# Side-chain edits in a minibinder against a MarR family regulator

The binder covered a largely helical surface of a DNA-binding MarR family transcriptional regulator from Micrococcaceae. This surface combined small and hydrophobic residues, short stretches of loop and several arginines. The binder had 63 residues and three helices.

Target sequence: MNELRHPAPPADRNDDIGVLEDQLSLLWRQSRSNAHQIARRVHPDIEPGAYGLLATLQRCGQLRLTELATEIGVGKPSLSRQISMLEKLGVVSKTADPSDGRAQALSLTPSGLDKLTAAQGARREIFHGILEEWDDSELADLGRLLTKLNESYRGHRDQQA

Starting binder: MSEEEFAKLIADIFIREFKEEVKKSKDGGEEKKDLIRMENNSFLYQMFDDEFASKTIKIVKSQ

This is the structural model for those sequences.
Amino acid sequence: MNELRHPAPPADRNDDIGVLEDQLSLLWRQSRSNAHQIARRVHPDIEPGAYGLLATLQRCGQLRLTELATEIGVGKPSLSRQISMLEKLGVVSKTADPSDGRAQALSLTPSGLDKLTAAQGARREIFHGILEEWDDSELADLGRLLTKLNESYRGHRDQQA
Amino acid sequence: MSEEEFAKLIADIFIREFKEEVKKSKDGGEEKKDLIRMENNSFLYQMFDDEFASKTIKIVKSQ
């Protein structure tokens, strides 16, 4: 009988993996809730998906509607509806494209840029506040374990490719 | 791990989450899919710096 020579398997390995899966799902859902709250700091009537449109315009500057649709990978009708709402909210402006009078060039208004910048600052403060009570060692451990998880995930994907 | 390799890993997660959200909605219409894409893009821009988020979105689109 060689039981003493084998390390005992972790008693609750499948339960521990289940807890991890549950906690990752919860973290994802909580993070999406925070994302919606941050988007509303740009304007209270903004839809959750609009924040990324504004961030893209901030990064790229002025874009045609077609260019923005390509940039984010969505259809023009879906994007056009969102842009029209954002124009009504005063955070995006439409102007005629000088090279094609039917095309619209989109950019952030000064108010839209100010409100987006403030929302970005608030997002940063919220994230830091969530972690403020953590020990430095806990932050380092989480970072190390997340790095290890990411490396394990990449290795699994490589094997399936 | 390079930043490009990490962006690809994040993009793969987002593609999987996109498929799950579409399945949960039970609405296969392109308008619903586009709403989900825009929400996911917004989440990327809130979780990561703008340049990384943009790179990740490009990878998701190329799939």

All structures and outcomes came from computation, and none was measured in an experiment. Each variant was built from, and compared with, the best design up to that point, called the template. Edits always refer to the binder.

## 1. D12Q, D34A and N41F

With D12Q, D34A and N41F, predicted binding was reduced, and no reliable pose emerged. In helix 2 of the template, Asp34 hydrogen-bonded to target Ser78 and the Gly75 backbone, and Asn41 to the Ile72 backbone. Alanine and phenylalanine side chains cannot form these bonds, which may explain the decline. Asp12, in helix 1, had no steady contact.

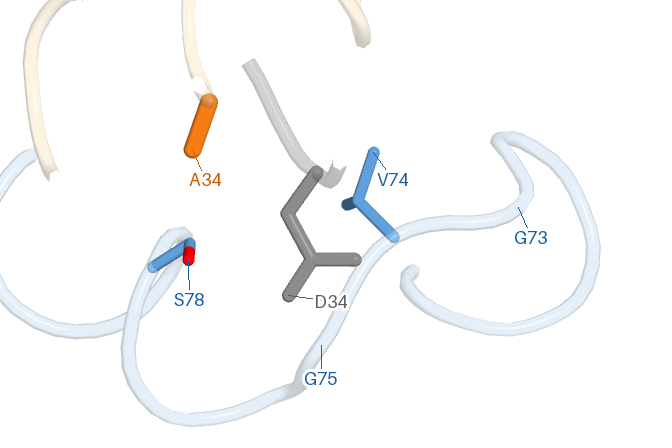
D34A near target Val74, Gly75 and Ser78, with the old side chain gray, the new one orange and target residues blue. In every panel, a dashed line is a polar contact in that particular model; some don't hold up in repeat predictions, and the text doesn't count them.

## 2. F6K, E39D and K61N

F6K, E39D and K61N sharply reduced predicted binding and left the pose uncertain. Glu39 in helix 2 had formed a salt bridge with target Arg32, while Lys61 in helix 3 bonded to the backbone of Thr70 and Glu71. The shorter replacements may have been unable to reach these partners. Phe6, in helix 1, had no lasting contact.

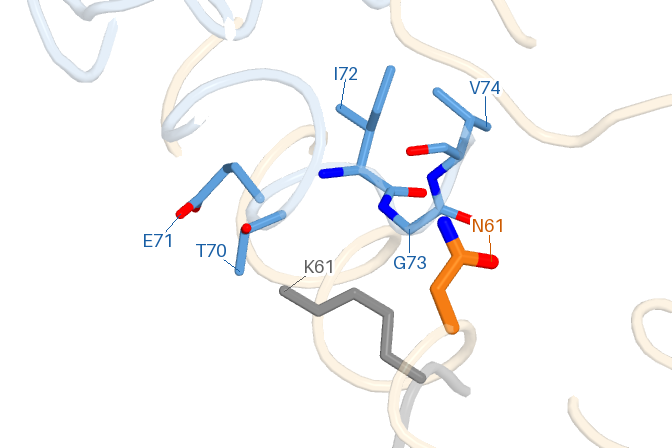
K61N near target Thr70, Glu71 and Gly73, with the variant laid onto the template's pose.

## 3. L9I, K26G and S54A

The modelled interface improved with L9I, K26G and S54A. Ile9 in helix 1 packed against target Tyr153 and Arg154, where leucine had made no steady contact. Ala54 in helix 3 lay against Arg59 as serine had, and loop position 26 remained free of the target. Binder Glu5 also gained a salt bridge with Arg154, and Glu17 a hydrogen bond to Trp28. Closer engagement of helix 1 was a plausible cause, though no edit was isolated. This variant became the template.

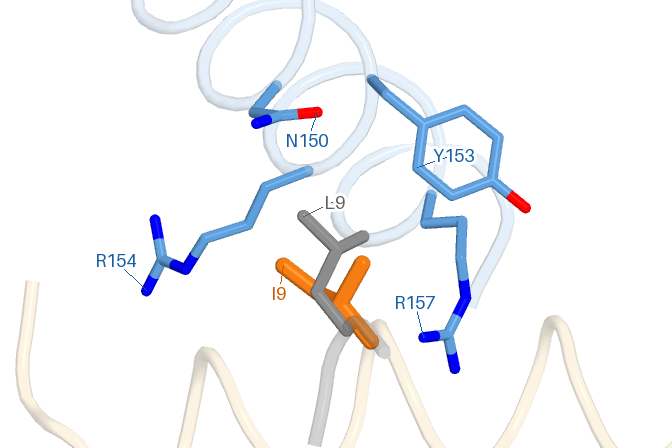
L9I near target Tyr153, Arg154 and Arg157.

## 4. E5L and E39Q

Predicted binding was reduced by E5L and E39Q. Uncharged Leu5 gave up the salt bridge with target Arg154 and only grazed that residue. Glu39, which by now rested on target Pro48, became a glutamine that merely brushed Pro48 and Gly49. Binder Glu17 also lost its bond to Trp28. Removing acidic groups near a basic surface probably contributed.

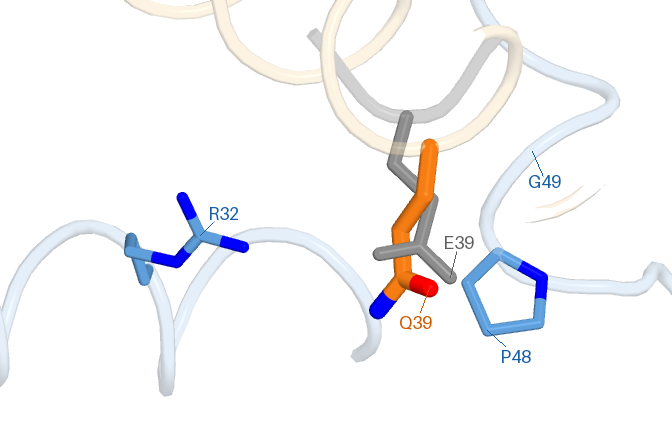
E39Q near target Arg32, Pro48 and Gly49.

## 5. F6I and R16W

After F6I and R16W, both in helix 1, the modelled interface deteriorated severely, with no dependable pose. Phe6 had only skimmed target Asn150, whereas Arg16 hydrogen-bonded to Tyr153. A rigid tryptophan may have been a poor substitute for that flexible donor, but these few contacts did not explain the size of the drop.

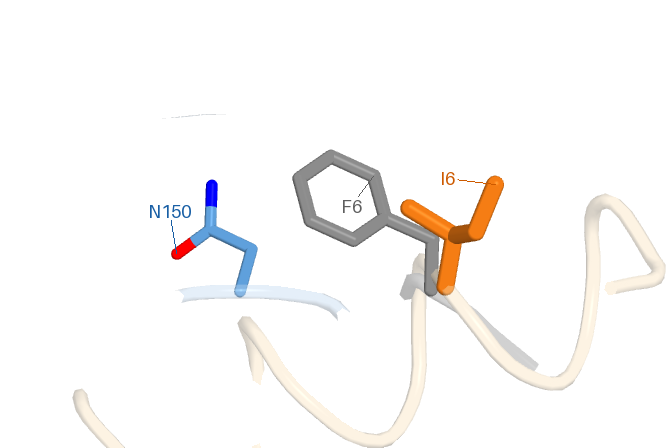
F6I near target Asn150, with the variant laid onto the template's pose.

## 6. F6E, K8R and Q46M

F6E, K8R and Q46M improved predicted binding. Glu6 formed a salt bridge with target Arg157, replacing a marginal contact, while Arg8 lost lysine's light touch on that arginine. In helix 2, Met46 still packed against target Ala35, Ile38 and Tyr51 and kept its backbone bond to Arg123, but lacked glutamine's bond to the Ala35 backbone. Binder Glu31 gained packing against Arg81, and Glu17 lost its bond to Trp28. The new charge pair may have outweighed the losses. All three edits were carried forward.

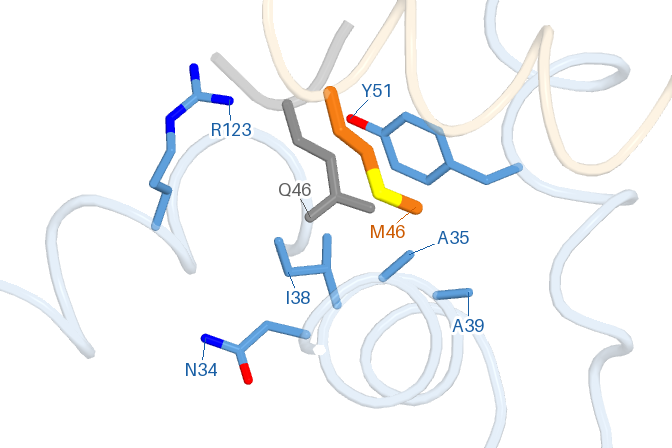
Q46M near target Ala35, Ile38, Tyr51 and Arg123.

## 7. E17L and F43Y

The pair E17L and F43Y reduced predicted binding. Leu17 in helix 1 packed against target Trp28 but forfeited the template's salt bridge with Arg32. In helix 2, Phe43 had covered target Trp28, Ser31 and Arg32. Tyrosine traded Ser31 for Ala35 and hydrogen-bonded to Arg32, while binder Asn40 lost its own bond to that arginine. The added hydroxyl apparently did not compensate for the displaced polar partners.

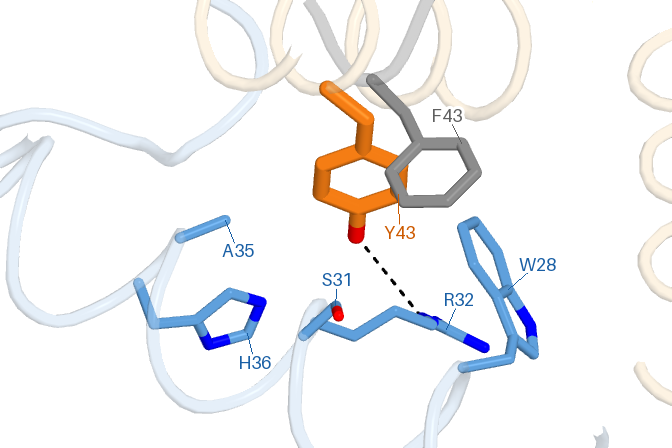
F43Y near target Trp28, Ser31, Arg32 and Ala35.

## 8. M1H, M38H and M46Y

M1H, M38H and M46Y greatly reduced predicted binding, and the binder could not be placed reliably. Met38 in helix 2 had nestled against target Gly49, Leu53 and Gln82, and Met46 against Ala35, Ile38 and Tyr51. Rigid rings may have fitted poorly where flexible chains had lain. The N-terminal Met1 had scarcely reached target Arg157.

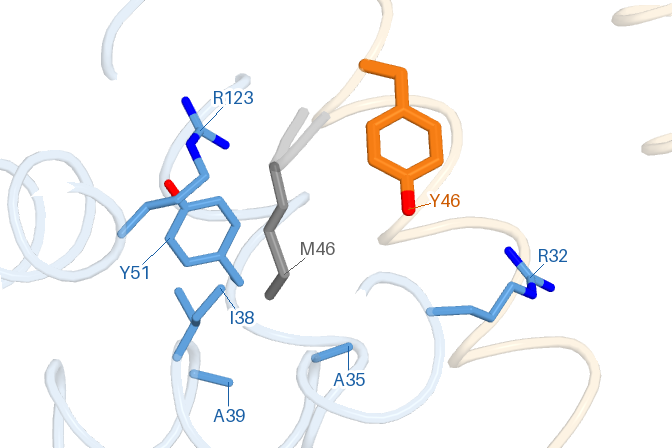
M46Y near target Ala35, Ile38 and Tyr51, with the variant laid onto the template's pose.

## 9. E17Q, R37T and M46Q

The modelled interface deteriorated greatly with E17Q, R37T and M46Q, and no trustworthy pose remained. Gln17 lacked the charge that had paired with target Arg32, and Thr37 in helix 2 lacked the long chain that had lain against Val74. Either could have mattered. Gln46 restored the starting residue beside target Ala35, making it a less likely cause.

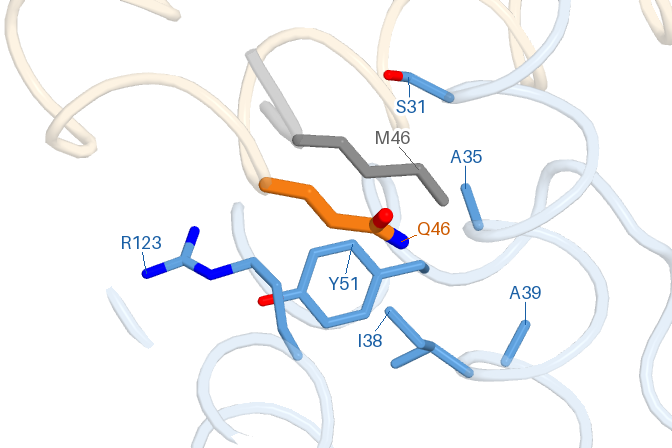
M46Q near target Ala35, Ile38, Tyr51 and Arg123.

## 10. M38S, F43D and M47Y

Predicted binding fell steeply with M38S, F43D and M47Y, leaving the pose unresolved. Small polar residues replaced the hydrophobic helix 2 side chains that had covered target Leu53 and Trp28, probably removing much of the buried surface. Tyr47 also added bulk where methionine had met target Ser31.

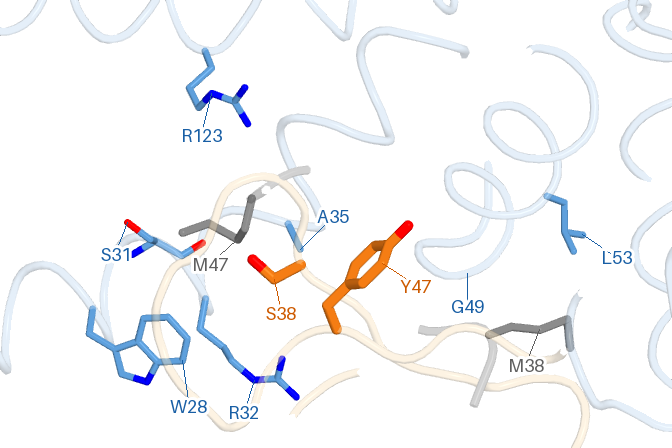
M38S and M47Y near target Ser31, Gly49 and Leu53, with the variant laid onto the template's pose.

## 11. E31L, E39D and N40D

E31L, E39D and N40D, all in helix 2, caused a large reduction in predicted binding, without a credible pose. Leucine could not maintain Glu31's salt bridge with target Arg81. Glu39 had rested on target Pro48, and Asn40 had hydrogen-bonded to Arg32. Although aspartate can pair with arginine, extra negative charge near Arg32 did not rescue this combination.

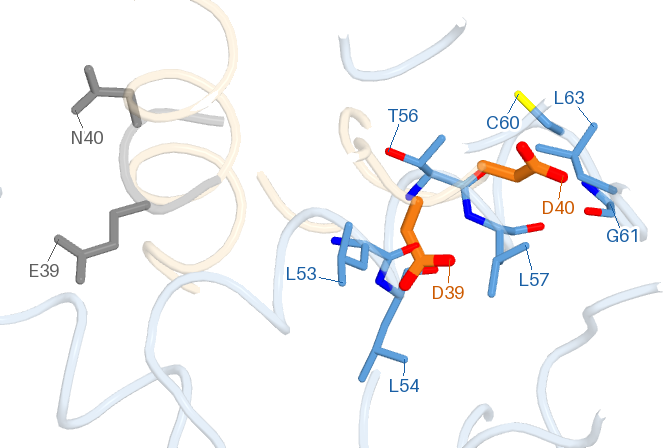
E39D and N40D, with target Leu53, Thr56 and Leu57 drawn and the variant laid onto the template's pose.

## 12. E31K, E39H and F43Y

With E31K, E39H and F43Y, the modelled interface deteriorated. Lys31 put a positive charge beside target Arg81, turning an attraction into a likely repulsion. His39 retained the Pro48 contact, and Tyr43 added packing against Ala35 and a hydrogen bond to Ser31. Further gains, including a salt bridge from binder Glu6 to Arg154, were not enough.

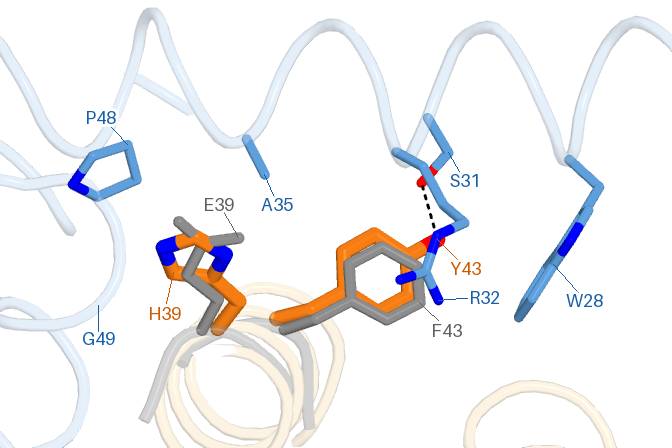
F43Y and E39H near target Trp28, Ser31, Ala35 and Pro48.

## 13. M1L, M38Q and F43A

Predicted binding was much reduced by M1L, M38Q and F43A. Gln38 hydrogen-bonded to target Gln82 and touched Val74 but left Leu53. Ala43 kept phenylalanine's neighbours with far less surface to offer, and Leu1 stayed peripheral. Binder Asn40 gained contact with Trp28, while Ser42 and Lys61 lost bonds to the Pro48 and Glu71 backbones, respectively. Thinner hydrophobic packing may have unsettled helix 2.

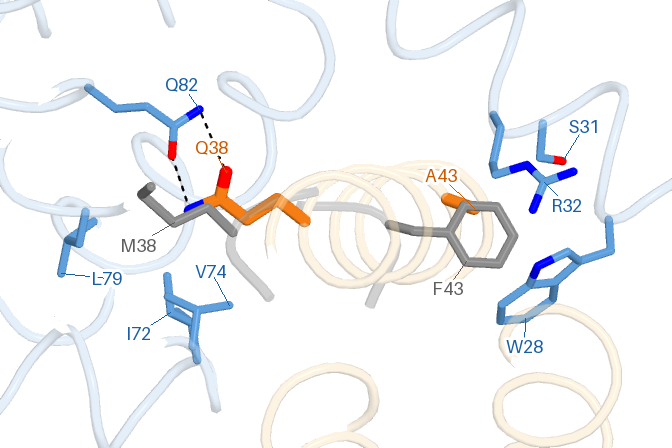
M38Q and F43A near target Trp28, Arg32, Val74 and Gln82.

## 14. R37F and E39K

R37F and E39K reduced predicted binding. Phe37 kept the contact with target Val74 and added Gly73, while Lys39 left Pro48 for His36, bonding to it through the binder backbone. Binder Glu17 gained a salt bridge with Arg29, but Asn41 lost its bond to Ile72, Met46 its packing against Tyr51, and Glu31 its packing against Arg81. These changes suggested a less favorable seating of helix 2.

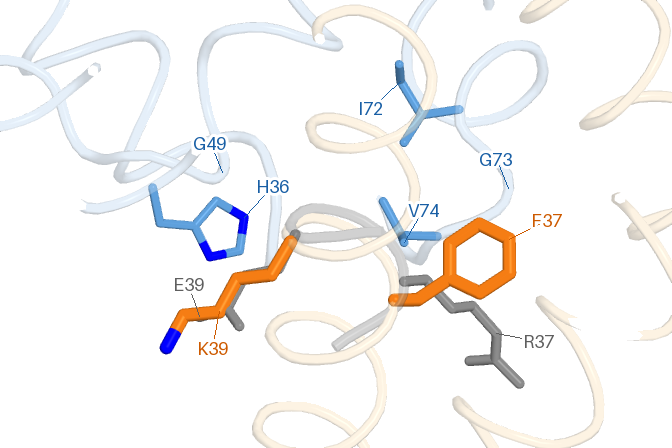
R37F and E39K near target His36, Gly73 and Val74, with the template laid onto the new pose.

## 15. M46Q and D50A

Predicted binding was improved by M46Q and D50A. Gln46 regained the hydrogen bond to the target's Ala35 backbone while keeping methionine's contacts. In helix 3, Ala50 packed against target Arg59, which aspartate had only grazed, and binder Phe43 extended onto Ala35. Because exchanges in both directions at position 46 accompanied improvements, glutamine could not be credited alone. This variant became the template.

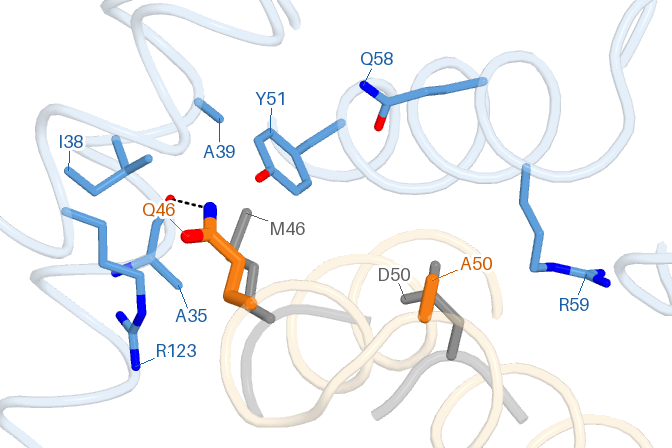
M46Q and D50A near target Ala35, Tyr51, Arg59 and Arg123.

## 16. F43L, Y45M and K61Y

The modelled interface deteriorated markedly with F43L, Y45M and K61Y. Leu43 no longer reached target Ala35. In helix 2, Tyr45 had packed against target Tyr51 and Ala55 and hydrogen-bonded to Arg59, whereas methionine touched only Gly52. Tyr61 stayed on Gly73 but lost lysine's bonds to the Thr70 and Glu71 backbone. Binder Ser42 also left Tyr51. The losses probably compounded one another.

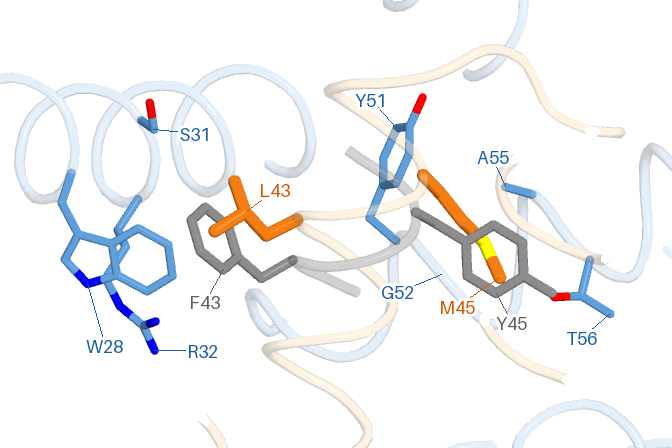
F43L and Y45M near target Trp28, Tyr51, Gly52 and Ala55.

## 17. R37Y, E39S and N40Q

R37Y, E39S and N40Q left predicted binding far weaker and the pose indeterminate. The original residues had contacted target Val74, Pro48 and Arg32, respectively. Changes in shape and length along this stretch of helix 2 may have disturbed its fit, although the contacts did not identify a single cause.

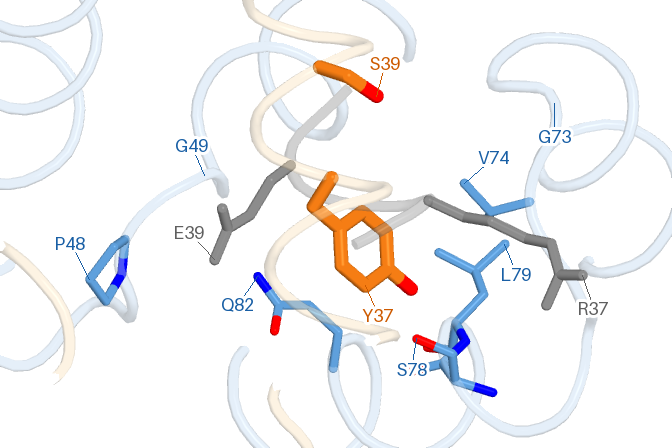
R37Y and E39S near target Pro48, Gly73 and Val74.

## 18. D34F, M38N and Y45K

A large reduction in predicted binding followed D34F, M38N and Y45K, with no convincing pose. Phe34 could not reproduce aspartate's bonds to target Gly75 and Ser78. Asn38 was short and polar for the site beside Leu53 and Ile72, and Lys45 replaced a hydrogen-bond partner of Arg59 with a like charge. Each plausibly contributed.

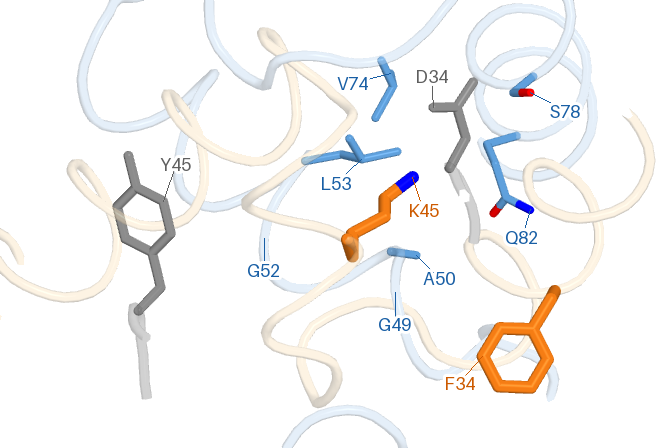
Y45K and D34F near target Gly52, Val74 and Ser78, with the variant laid onto the template's pose.

## Final design and the target's preferences

Variant 15 was the best overall, with a confidently modelled interface and predicted binding much improved over the start. It carried F6E, K8R, L9I, K26G, D50A and S54A, with position 46 back at glutamine.

Final binder: MSEEEEARIIADIFIREFKEEVKKSGDGGEEKKDLIRMENNSFLYQMFDAEFAAKTIKIVKSQ

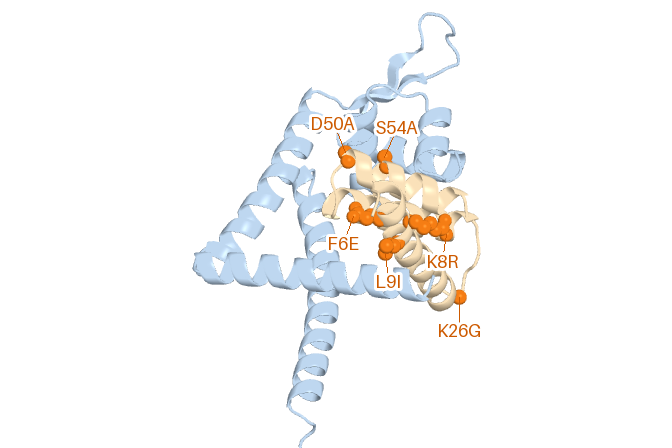
The final complex, with the target pale blue, the binder pale orange and side chains that differ from the start shown as orange spheres.

Since edits always came in groups, preferences at single positions remained inferences. Helix 2 carried most of the interface. The predictions favored flexible, hydrophobic Met38 against target Leu53 and Ile72, Phe43 over Trp28, and Tyr45 beside Tyr51 and Arg59. Gln46 and Met46 were both compatible with the site at target Ala35 and Ile38.

Around this core, the predictions favored keeping binder side chains that bonded to the target backbone: Asp34, Asn41, Lys61 and the never-edited Ser42. Binder Arg37, Glu39 and Asn40 were also best retained. The target's arginines suited acidic partners, notably Glu31 at Arg81 and Glu6 near Arg154 and Arg157, along with nonpolar packing from Ile9, Ala50 and Ala54.

The predictions disfavored polar replacements at binder position 38, smaller residues or tyrosine at 43, a bulky ring at 46, lysine facing the target's arginines, and the exchange of established salt bridges or hydrogen bonds for hydrophobic contact.